Engineer: The target is UPF0234 protein CMO23_04870, from Gammaproteobacteria.

Target sequence: MPSFDIVSIIDKQELRNAIDQTNRELCTRFDLKGIDARVDNTDNDIVIVAEVEFQTRQILEILHSKLAKRKIDINCIEMGELSTNLAEARQKLVAKEGIDKELGRTLIKILKGSKLKIQIQMQDNQLRVSSKSRNVLQEAIQKIKDSKQKFPLQFENFRD

Starting minibinder sequence: DRALLIRLRRVLKKLKRNFEDAVEEAGDDPEAIEAIKEEFEDYLREALEFYKGVSAALEALIEALLEYVESQ

Co-folded model of the target and the binder:
């Protein structure tokens, strides 16, 4: 039976590229020049480091802009702890991947509302959509695209 | 507290120097100077809003720098 998967994967290279662009801008902005400020990451775990707390907000806005230009939906960025000590401020972030239960329910509701002849299986962090007809699968993809979800969605593992 | 006030004062002094250097590099270009002022004023207003209600001393430091920039 024809099928495909709905997934939400962040391109790690594009994430790294957005962070690098952010750091490059920090070196040239007059309001950040000479300030001990940077953005670091390990995979999807991100930290903004600055001298005082309000600077982390500005750096976050720059990072959001670079992510958006690289088509990474900033809604996938989860705000973590903002901490401060005598030397610096740190804002933790997580770039979240996968389709959680809330997003999965939303996508299922959209697809069921379409009245297309499809089967939907929610898996751990993705959805599998099946139908007798490839045309129906393409209509399902278009319905999801038309819903304008902000999270990055990809349609993968097409099968006959 | 006291440590945050000291650190903010230090940061604001660095930012003031950076502003003055940017204006000097702009030379006699009034449009460039006005753009630098407006951008820095917006930055300082955002900082003021961030610290609103936290400490009158922190707000006063930021307000003093904002008034300086507006007068340039």
């Amino acid at each position: 039976m024809p099928s495909f998967d709905i997934v939400s994967i962040i391109d790690k290279q594009e994430l790294r590229n957005a962070i690098d662009q952010t750091n490059r801008e920090l070196c040239t902005r007059f309001d950040l020049k000479g300030i001990d400020a940077r953005v670091d990451n390990t995979d999807n775990d991100i930290v903004i480091v600055a001298e005082v707390e309000f600077q982390t907000r500005q750096i976050l806005e720059i990072l959001h802009s670079k992510l958006a230009k690289r088509k990474i939906d900033i809604n996938c960025i989860e705000m973590g702890e903002l901490s401060t000590n005598l030397a610096e401020a740190r804002q933790k972030l997580v770039a979240k991947e996968g389709i959680d239960k809330e997003l999965g329910r939303t996508l299922i509701k959209i697809l069921k509302g379409s009245k297309l002849k499809i089967q939907i299986q929610m898996q751990d962090n993705q959805l599998r959509v099946s139908s007798k007809s490839r045309n129906v699968l393409q209509e399902a993809i278009q319905k999801i695209k038309d819903s304008k979800q902000k999270f990055p969605l990809q349609f993968e593992n097409f099968r006959d | 507290d006291r440590a945050l006030l000291i650190r903010l004062r230090r940061v604001l002094k660095k930012l003031k120097r950076n502003f003055e250097d940017a204006v000097e590099e702009a030379g006699d270009d009034p449009e460039a100077i006005e753009a630098i002022k407006e951008e820095f004023e917006d930055y300082l207003r955002e900082a003021l809003e961030f610290y609103k209600g936290v400490s009158a001393a922190l707000e006063a430091l930021i307000e003093a720098l904002l008034e300086y920039v507006e007068s340039q």

Analyst: All structures and binding outcomes here come from prediction, not from measurement.

Engineer: What happens if we change the binder's leucine 15 to phenylalanine and glutamate 39 to arginine?

Analyst: Computed binding is about the same, so the starting sequence remains the working design. On the binder's first helix, Leu15 rests against target Asp31 and Ile35, whereas Phe15 only grazes Asp31. On the second, Arg39 keeps the contact with target Phe30 and adds a salt bridge to Asp31, but sits near the target's positive Arg29. These gains and losses may cancel.

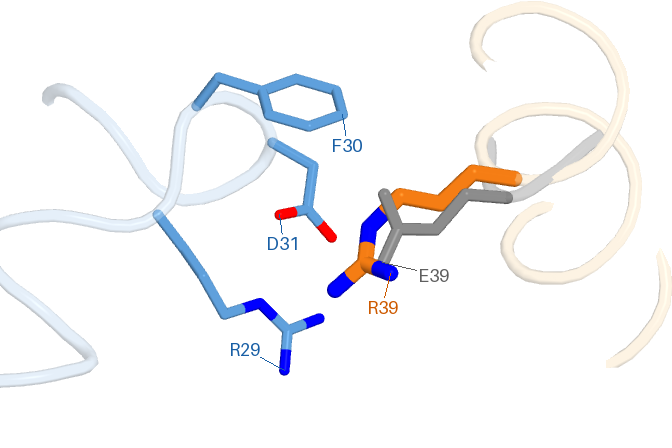
Binder glutamate 39 to arginine near target Arg29, Phe30 and Asp31, with the old side chain gray, the new one orange and target residues blue. Each close-up shows one of several predicted models, with close polar atoms joined by dashes; the text follows the consensus of the predictions, so the two can differ.

Engineer: How about lysine 14 to methionine with phenylalanine 50 to glutamate?

Analyst: The design ranks about level in silico and is not kept. Met14, on the first helix, gives up lysine's salt bridge to target Glu51 and lies against Gly34 and Ile35. Binder Glu50, on the second, leaves target Glu53, stays against Phe54 and pairs with Arg57. One charge pair may be making up for another.

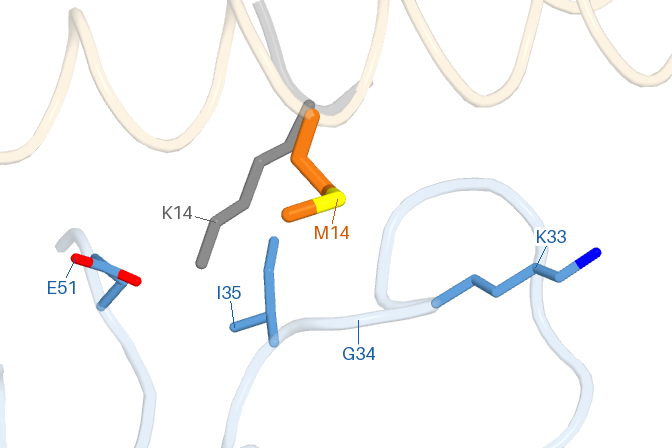
Binder lysine 14 to methionine, with target Lys33, Gly34, Ile35 and Glu51.

Engineer: And glutamate 39 to arginine with alanine 47 to methionine?

Analyst: Computed binding goes up, and this becomes the working design. Arg39 touches target Phe30 as glutamate did, this time without a salt bridge. Met47, on the second helix, meets target Phe54 as alanine did, but a longer nonpolar chain can plausibly cover more of that ring. Neither substitution is tested alone, so the credit belongs to the pair.

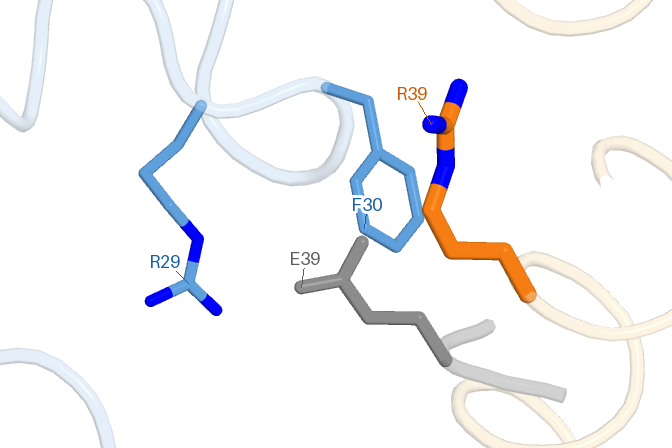
Binder glutamate 39 to arginine beside target Arg29 and Phe30.

Engineer: What do glutamate 46 to methionine and tyrosine 51 to isoleucine do on the second helix?

Analyst: The modelled interaction gets much weaker, and both are dropped. In the working design, Glu46 and Tyr51 touch target Phe54, and Tyr51 also hydrogen-bonds to its backbone. Isoleucine has neither the ring nor the hydroxyl, which may matter, but the new binder cannot be placed reliably enough to read its contacts.

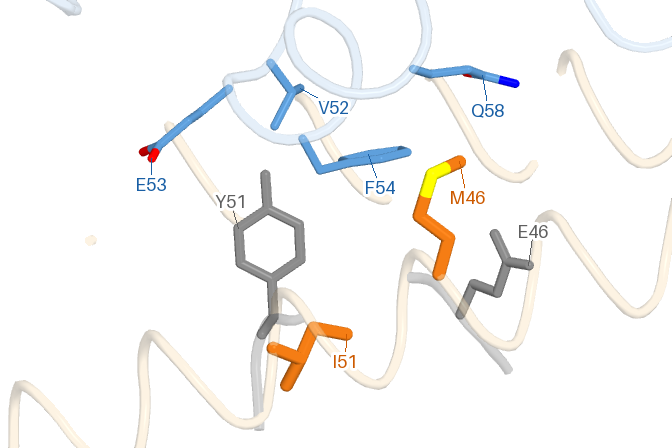
Binder glutamate 46 to methionine and tyrosine 51 to isoleucine, with target Val52, Glu53, Phe54 and Gln58.

Engineer: On the same helix, what about phenylalanine 40 to tryptophan and tyrosine 43 to leucine?

Analyst: This design is predicted to bind more tightly and takes over as the working design. Trp40 keeps the contact with target Phe30, using a larger ring. Leu43 retains target Asp31 and Phe54 but loses tyrosine's contact with Phe30 and its hydrogen bond to Gln58. A larger side chain beside a smaller one may fit better, though the contacts alone don't explain the gain.

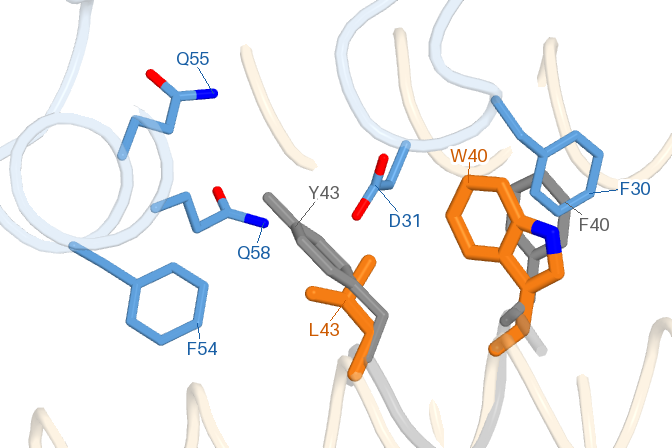
Binder tyrosine 43 to leucine and phenylalanine 40 to tryptophan, with target Phe30, Asp31, Phe54, Gln55 and Gln58.

Engineer: Suppose we pair alanine 22 to valine with tyrosine 51 to isoleucine?

Analyst: Computed binding falls sharply, so the working design stands. Ala22, on the first helix, has no lasting target contact, while Tyr51 holds the ring and backbone of target Phe54. The new binder's placement is again uncertain. Both designs containing Ile51 behave this way, which casts suspicion on the loss of tyrosine.

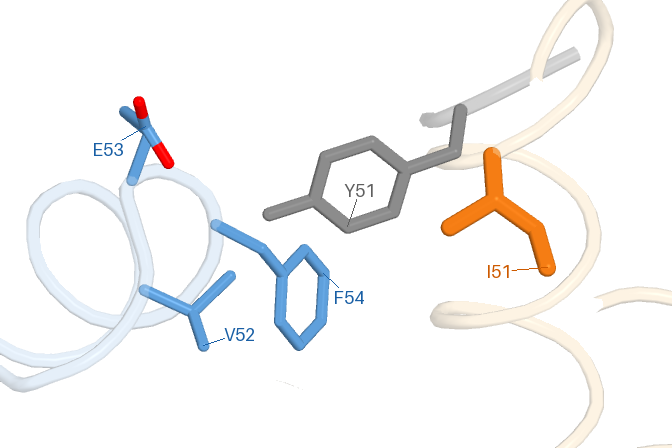
Binder tyrosine 51 to isoleucine near target Val52, Glu53 and Phe54.

Engineer: How do arginine 7 to valine and phenylalanine 50 to aspartate fare?

Analyst: They underperform by a wide margin in silico and are set aside. Arg7, on the first helix, hydrogen-bonds to the backbones of target Glu51 and Asn85 and lies along Leu86, Ala87 and Glu88. Short, nonpolar Val7 only touches target Val52 and Leu86. Asp50 leaves target Glu53 but keeps Phe54 and forms a salt bridge with Arg57. Since glutamate at 50 was tolerated, losing Arg7 seems the likelier cause.

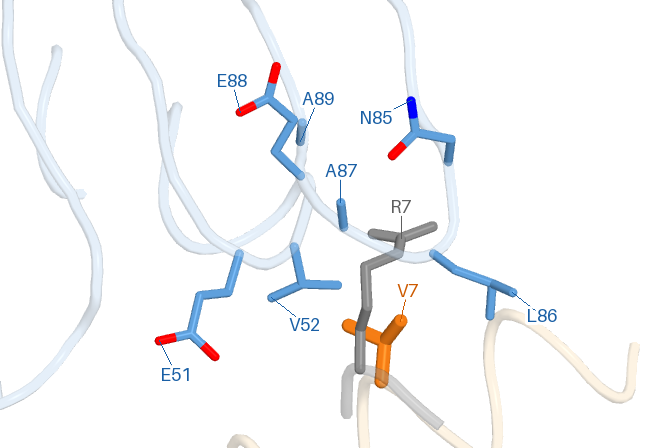
Binder arginine 7 to valine, with target Glu51, Val52 and Asn85 through Ala89.

Engineer: What about arginine 10 to histidine and methionine 47 to leucine?

Analyst: Predicted binding hardly moves, and neither is carried forward. On the first helix, His10 replaces arginine's salt bridge to target Glu51 with a hydrogen bond. Leu47 meets target Phe54 as methionine does. Each keeps its partner through related chemistry, which probably explains the tolerance.

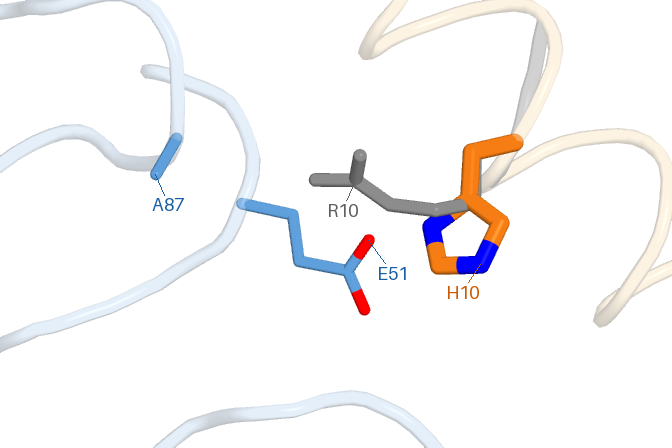
Binder arginine 10 to histidine beside target Glu51 and Ala87.

Engineer: And leucine 15 to phenylalanine with alanine 22 to glutamine?

Analyst: The modelled interaction gets stronger, making this the working design. Leu15 touches only target Asp31, while Phe15 also reaches the nonpolar Ile35. Gln22 extends far enough to hydrogen-bond to the backbone of target Phe30, which alanine cannot do. Binder Asn18 and Arg10 also gain hydrogen bonds, to the backbones of target Asp31 and Leu86 respectively. The pair may seat the first helix better against the target's loops.

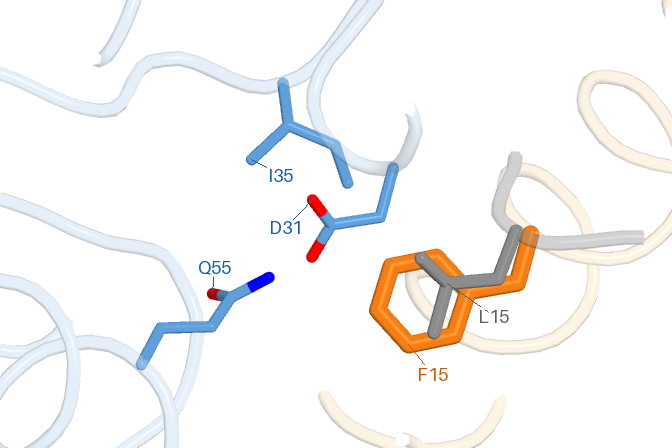
Binder leucine 15 to phenylalanine, with target Asp31, Ile35 and Gln55.

Engineer: What follows from alanine 3 to tyrosine and leucine 43 to tyrosine?

Analyst: The predicted ranking is essentially unchanged, so we keep the working design. Tyr3, near the start of the first helix, adds target Asn85 to alanine's contact with Leu86. Tyr43 touches target Phe30, Asp31 and Phe54 as leucine now does, and adds a hydrogen bond to Asp31. The extra contacts bring no clear benefit, and position 43 seems to accept either residue.

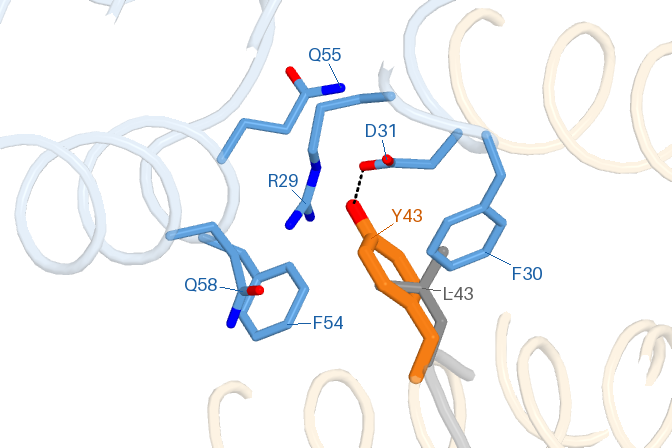
Binder leucine 43 to tyrosine among target Arg29, Phe30, Asp31, Phe54, Gln55 and Gln58.

Engineer: What if we change phenylalanine 15 to leucine and glutamate 46 to arginine?

Analyst: Computed binding stays about level, and the working design is retained. Leu15 keeps target Asp31 but loses Ile35, and the backbone hydrogen bonds just gained by binder Arg10, Asn18 and Gln22 disappear. Arg46 touches target Phe54 as glutamate does, despite the opposite charge. A new salt bridge from binder Lys14 to target Asp36 may offset the losses, but Phe15 does not look indispensable.

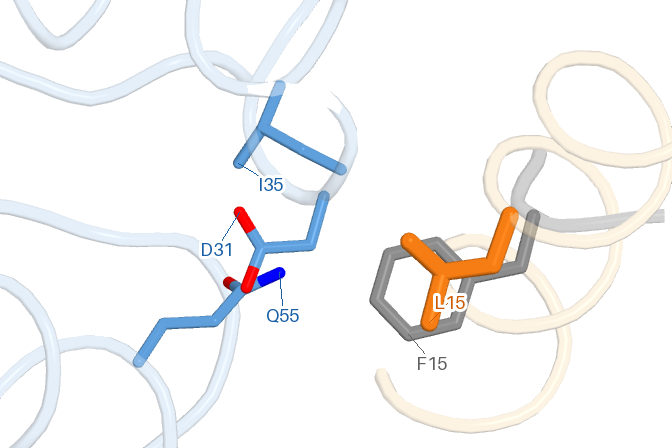
Binder phenylalanine 15 to leucine near target Asp31, Ile35 and Gln55.

Engineer: How about arginine 10 to alanine with glutamine 22 to leucine?

Analyst: That design is predicted to bind far more weakly and is discarded. Arg10 pairs with target Glu51 and hydrogen-bonds to the backbones of Leu86 and Ala87, whereas Ala10 has no consistent contact. Binder Arg7 also slips off target Thr84, Leu86 and Glu88. Leu22 touches target Phe30 but cannot supply glutamine's hydrogen bond. Polar attachments are lost at both ends of the helix, and either loss could contribute.

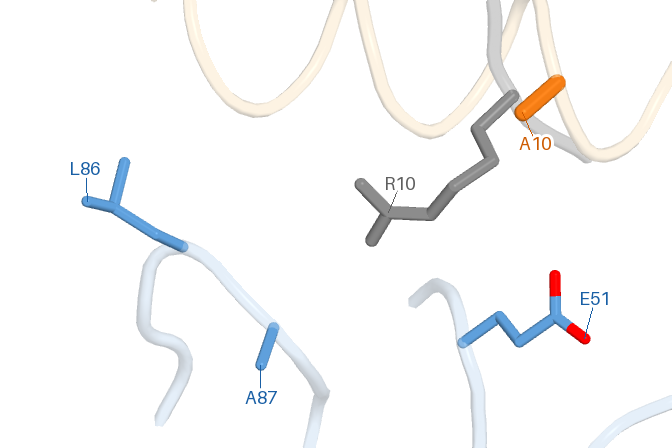
Binder arginine 10 to alanine, with target Glu51, Leu86 and Ala87.

Engineer: What do isoleucine 6 to glutamate and lysine 14 to glutamate do on the first helix?

Analyst: Computed binding drops steeply, so they are not adopted. The binder sits differently on the target. Ile6 only brushes target Leu86, and Glu6 makes no stable contact. Lys14 hydrogen-bonds to the backbone of target Gly34, touches Ile35 and pairs with Glu51, but Glu14 ends up near the target's similarly charged Glu25. Since neutral methionine was tolerated at 14, repulsion from target Glu51 may matter more than the missing salt bridge.

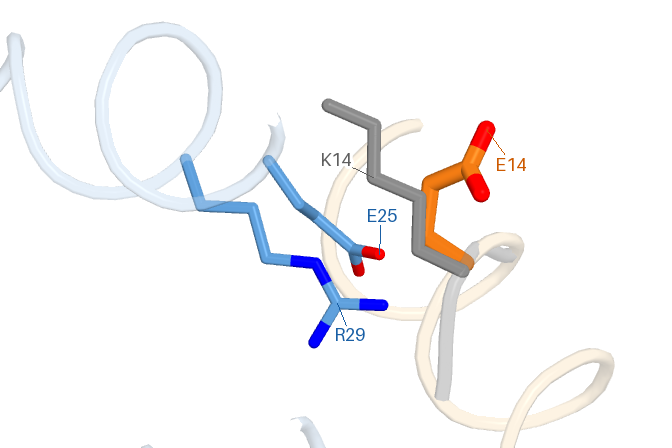
Binder lysine 14 to glutamate near target Glu25 and Arg29, with the old binder overlaid on the new pose.

Engineer: And arginine 7 to methionine with glutamine 22 to tyrosine?

Analyst: The design ranks far lower in silico, leaving the working design in place. Met7 touches target Glu51 and Leu86 but loses arginine's hydrogen bonds to the Glu51 and Asn85 backbones. Tyr22 likewise trades the hydrogen bond to target Phe30 for simple contact. Valine and methionine at 7 both accompany large drops, suggesting that arginine's polar tip matters, although neither is tested alone.

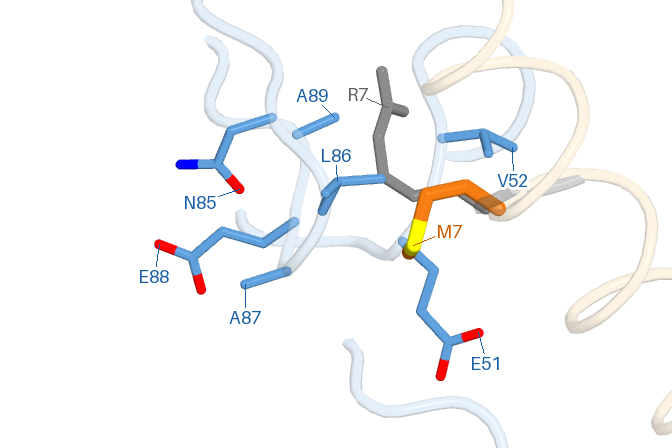
Binder arginine 7 to methionine, with target Glu51, Val52 and Asn85 through Ala89.

Engineer: What about leucine 43 to glycine and tyrosine 51 to tryptophan?

Analyst: The modelled interaction weakens greatly, and both are rejected. Leu43 spans target Phe30, Asp31 and Phe54, while glycine has no side chain and tends to destabilize helices. Tryptophan is bulkier than Tyr51 and lacks its hydroxyl, so it may not reproduce the hold on target Phe54. The complex is too uncertain to show which matters.

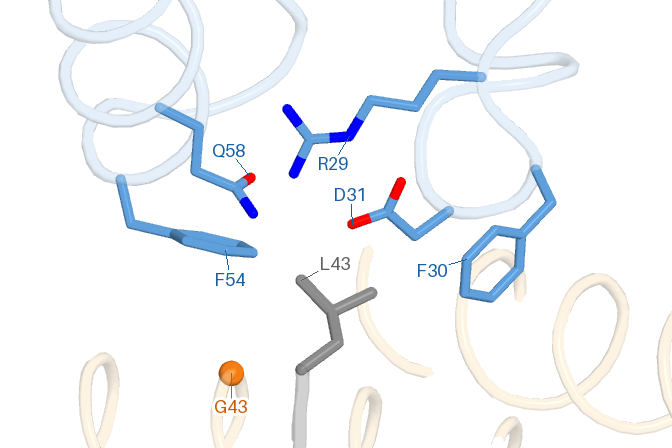
Binder leucine 43 to glycine, with target Arg29, Phe30, Asp31, Phe54 and Gln58.

Engineer: How do asparagine 18 to histidine and tyrosine 51 to glutamate compare?

Analyst: Computed binding goes down, so these are left out too. On the first helix, His18 keeps asparagine's hydrogen bond to the backbone of target Lys33 and rests against that residue, but loses the bond to Asp31. Binder Glu51 forms no lasting contact, giving up tyrosine's hold on target Phe54. Either loss could account for the decline.

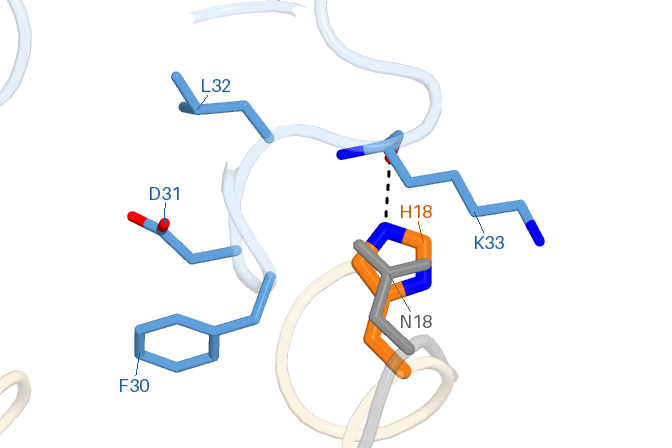
Binder asparagine 18 to histidine beside target Phe30, Asp31, Leu32 and Lys33.

Engineer: Which design comes out best overall?

Analyst: The working design, which is predicted to bind far more tightly than the start, with a confidently modelled interface. It carries Phe15, Gln22, Arg39, Trp40, Leu43 and Met47.

Final sequence: DRALLIRLRRVLKKFKRNFEDQVEEAGDDPEAIEAIKERWEDLLREMLEFYKGVSAALEALIEALLEYVESQ

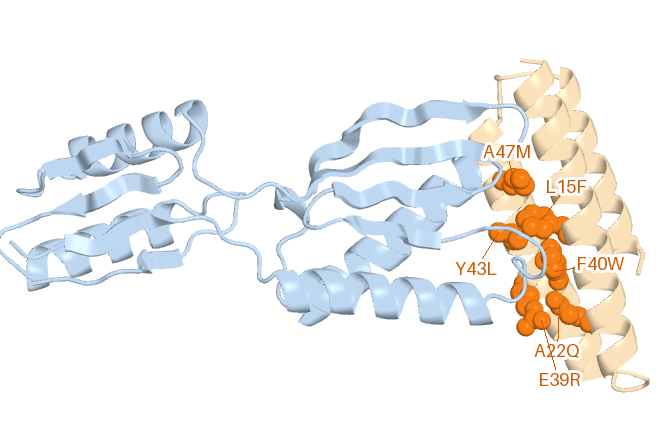
The final complex, with the target pale blue, the binder pale orange and side chains that differ from the start as orange spheres.

Engineer: So what does this target want from a binder?

Analyst: On the first helix, the predictions favor polar side chains that reach the target's backbone and its Glu51. That means arginine at binder position 7, arginine or histidine at 10, and lysine at 14, though methionine is tolerated there. Asn18 and Gln22 bond to the target loop from Phe30 to Lys33, with phenylalanine or leucine at 15 resting beside it.

On the second helix, they favor aromatic and nonpolar cover for target Phe30 and Phe54: tryptophan at binder position 40, leucine or tyrosine at 43, methionine or leucine at 47, and tyrosine at 51, where it also bonds to the target's backbone. Positions 39, 46 and 50 appear more forgiving.

They disfavor nonpolar residues at 7, alanine at 10, a negative charge at 14, glycine at 43 and every tested replacement of Tyr51. Valine, leucine and tyrosine at 22 also appear only in designs with much weaker computed binding. Because the substitutions come in pairs, each single-position preference remains an inference.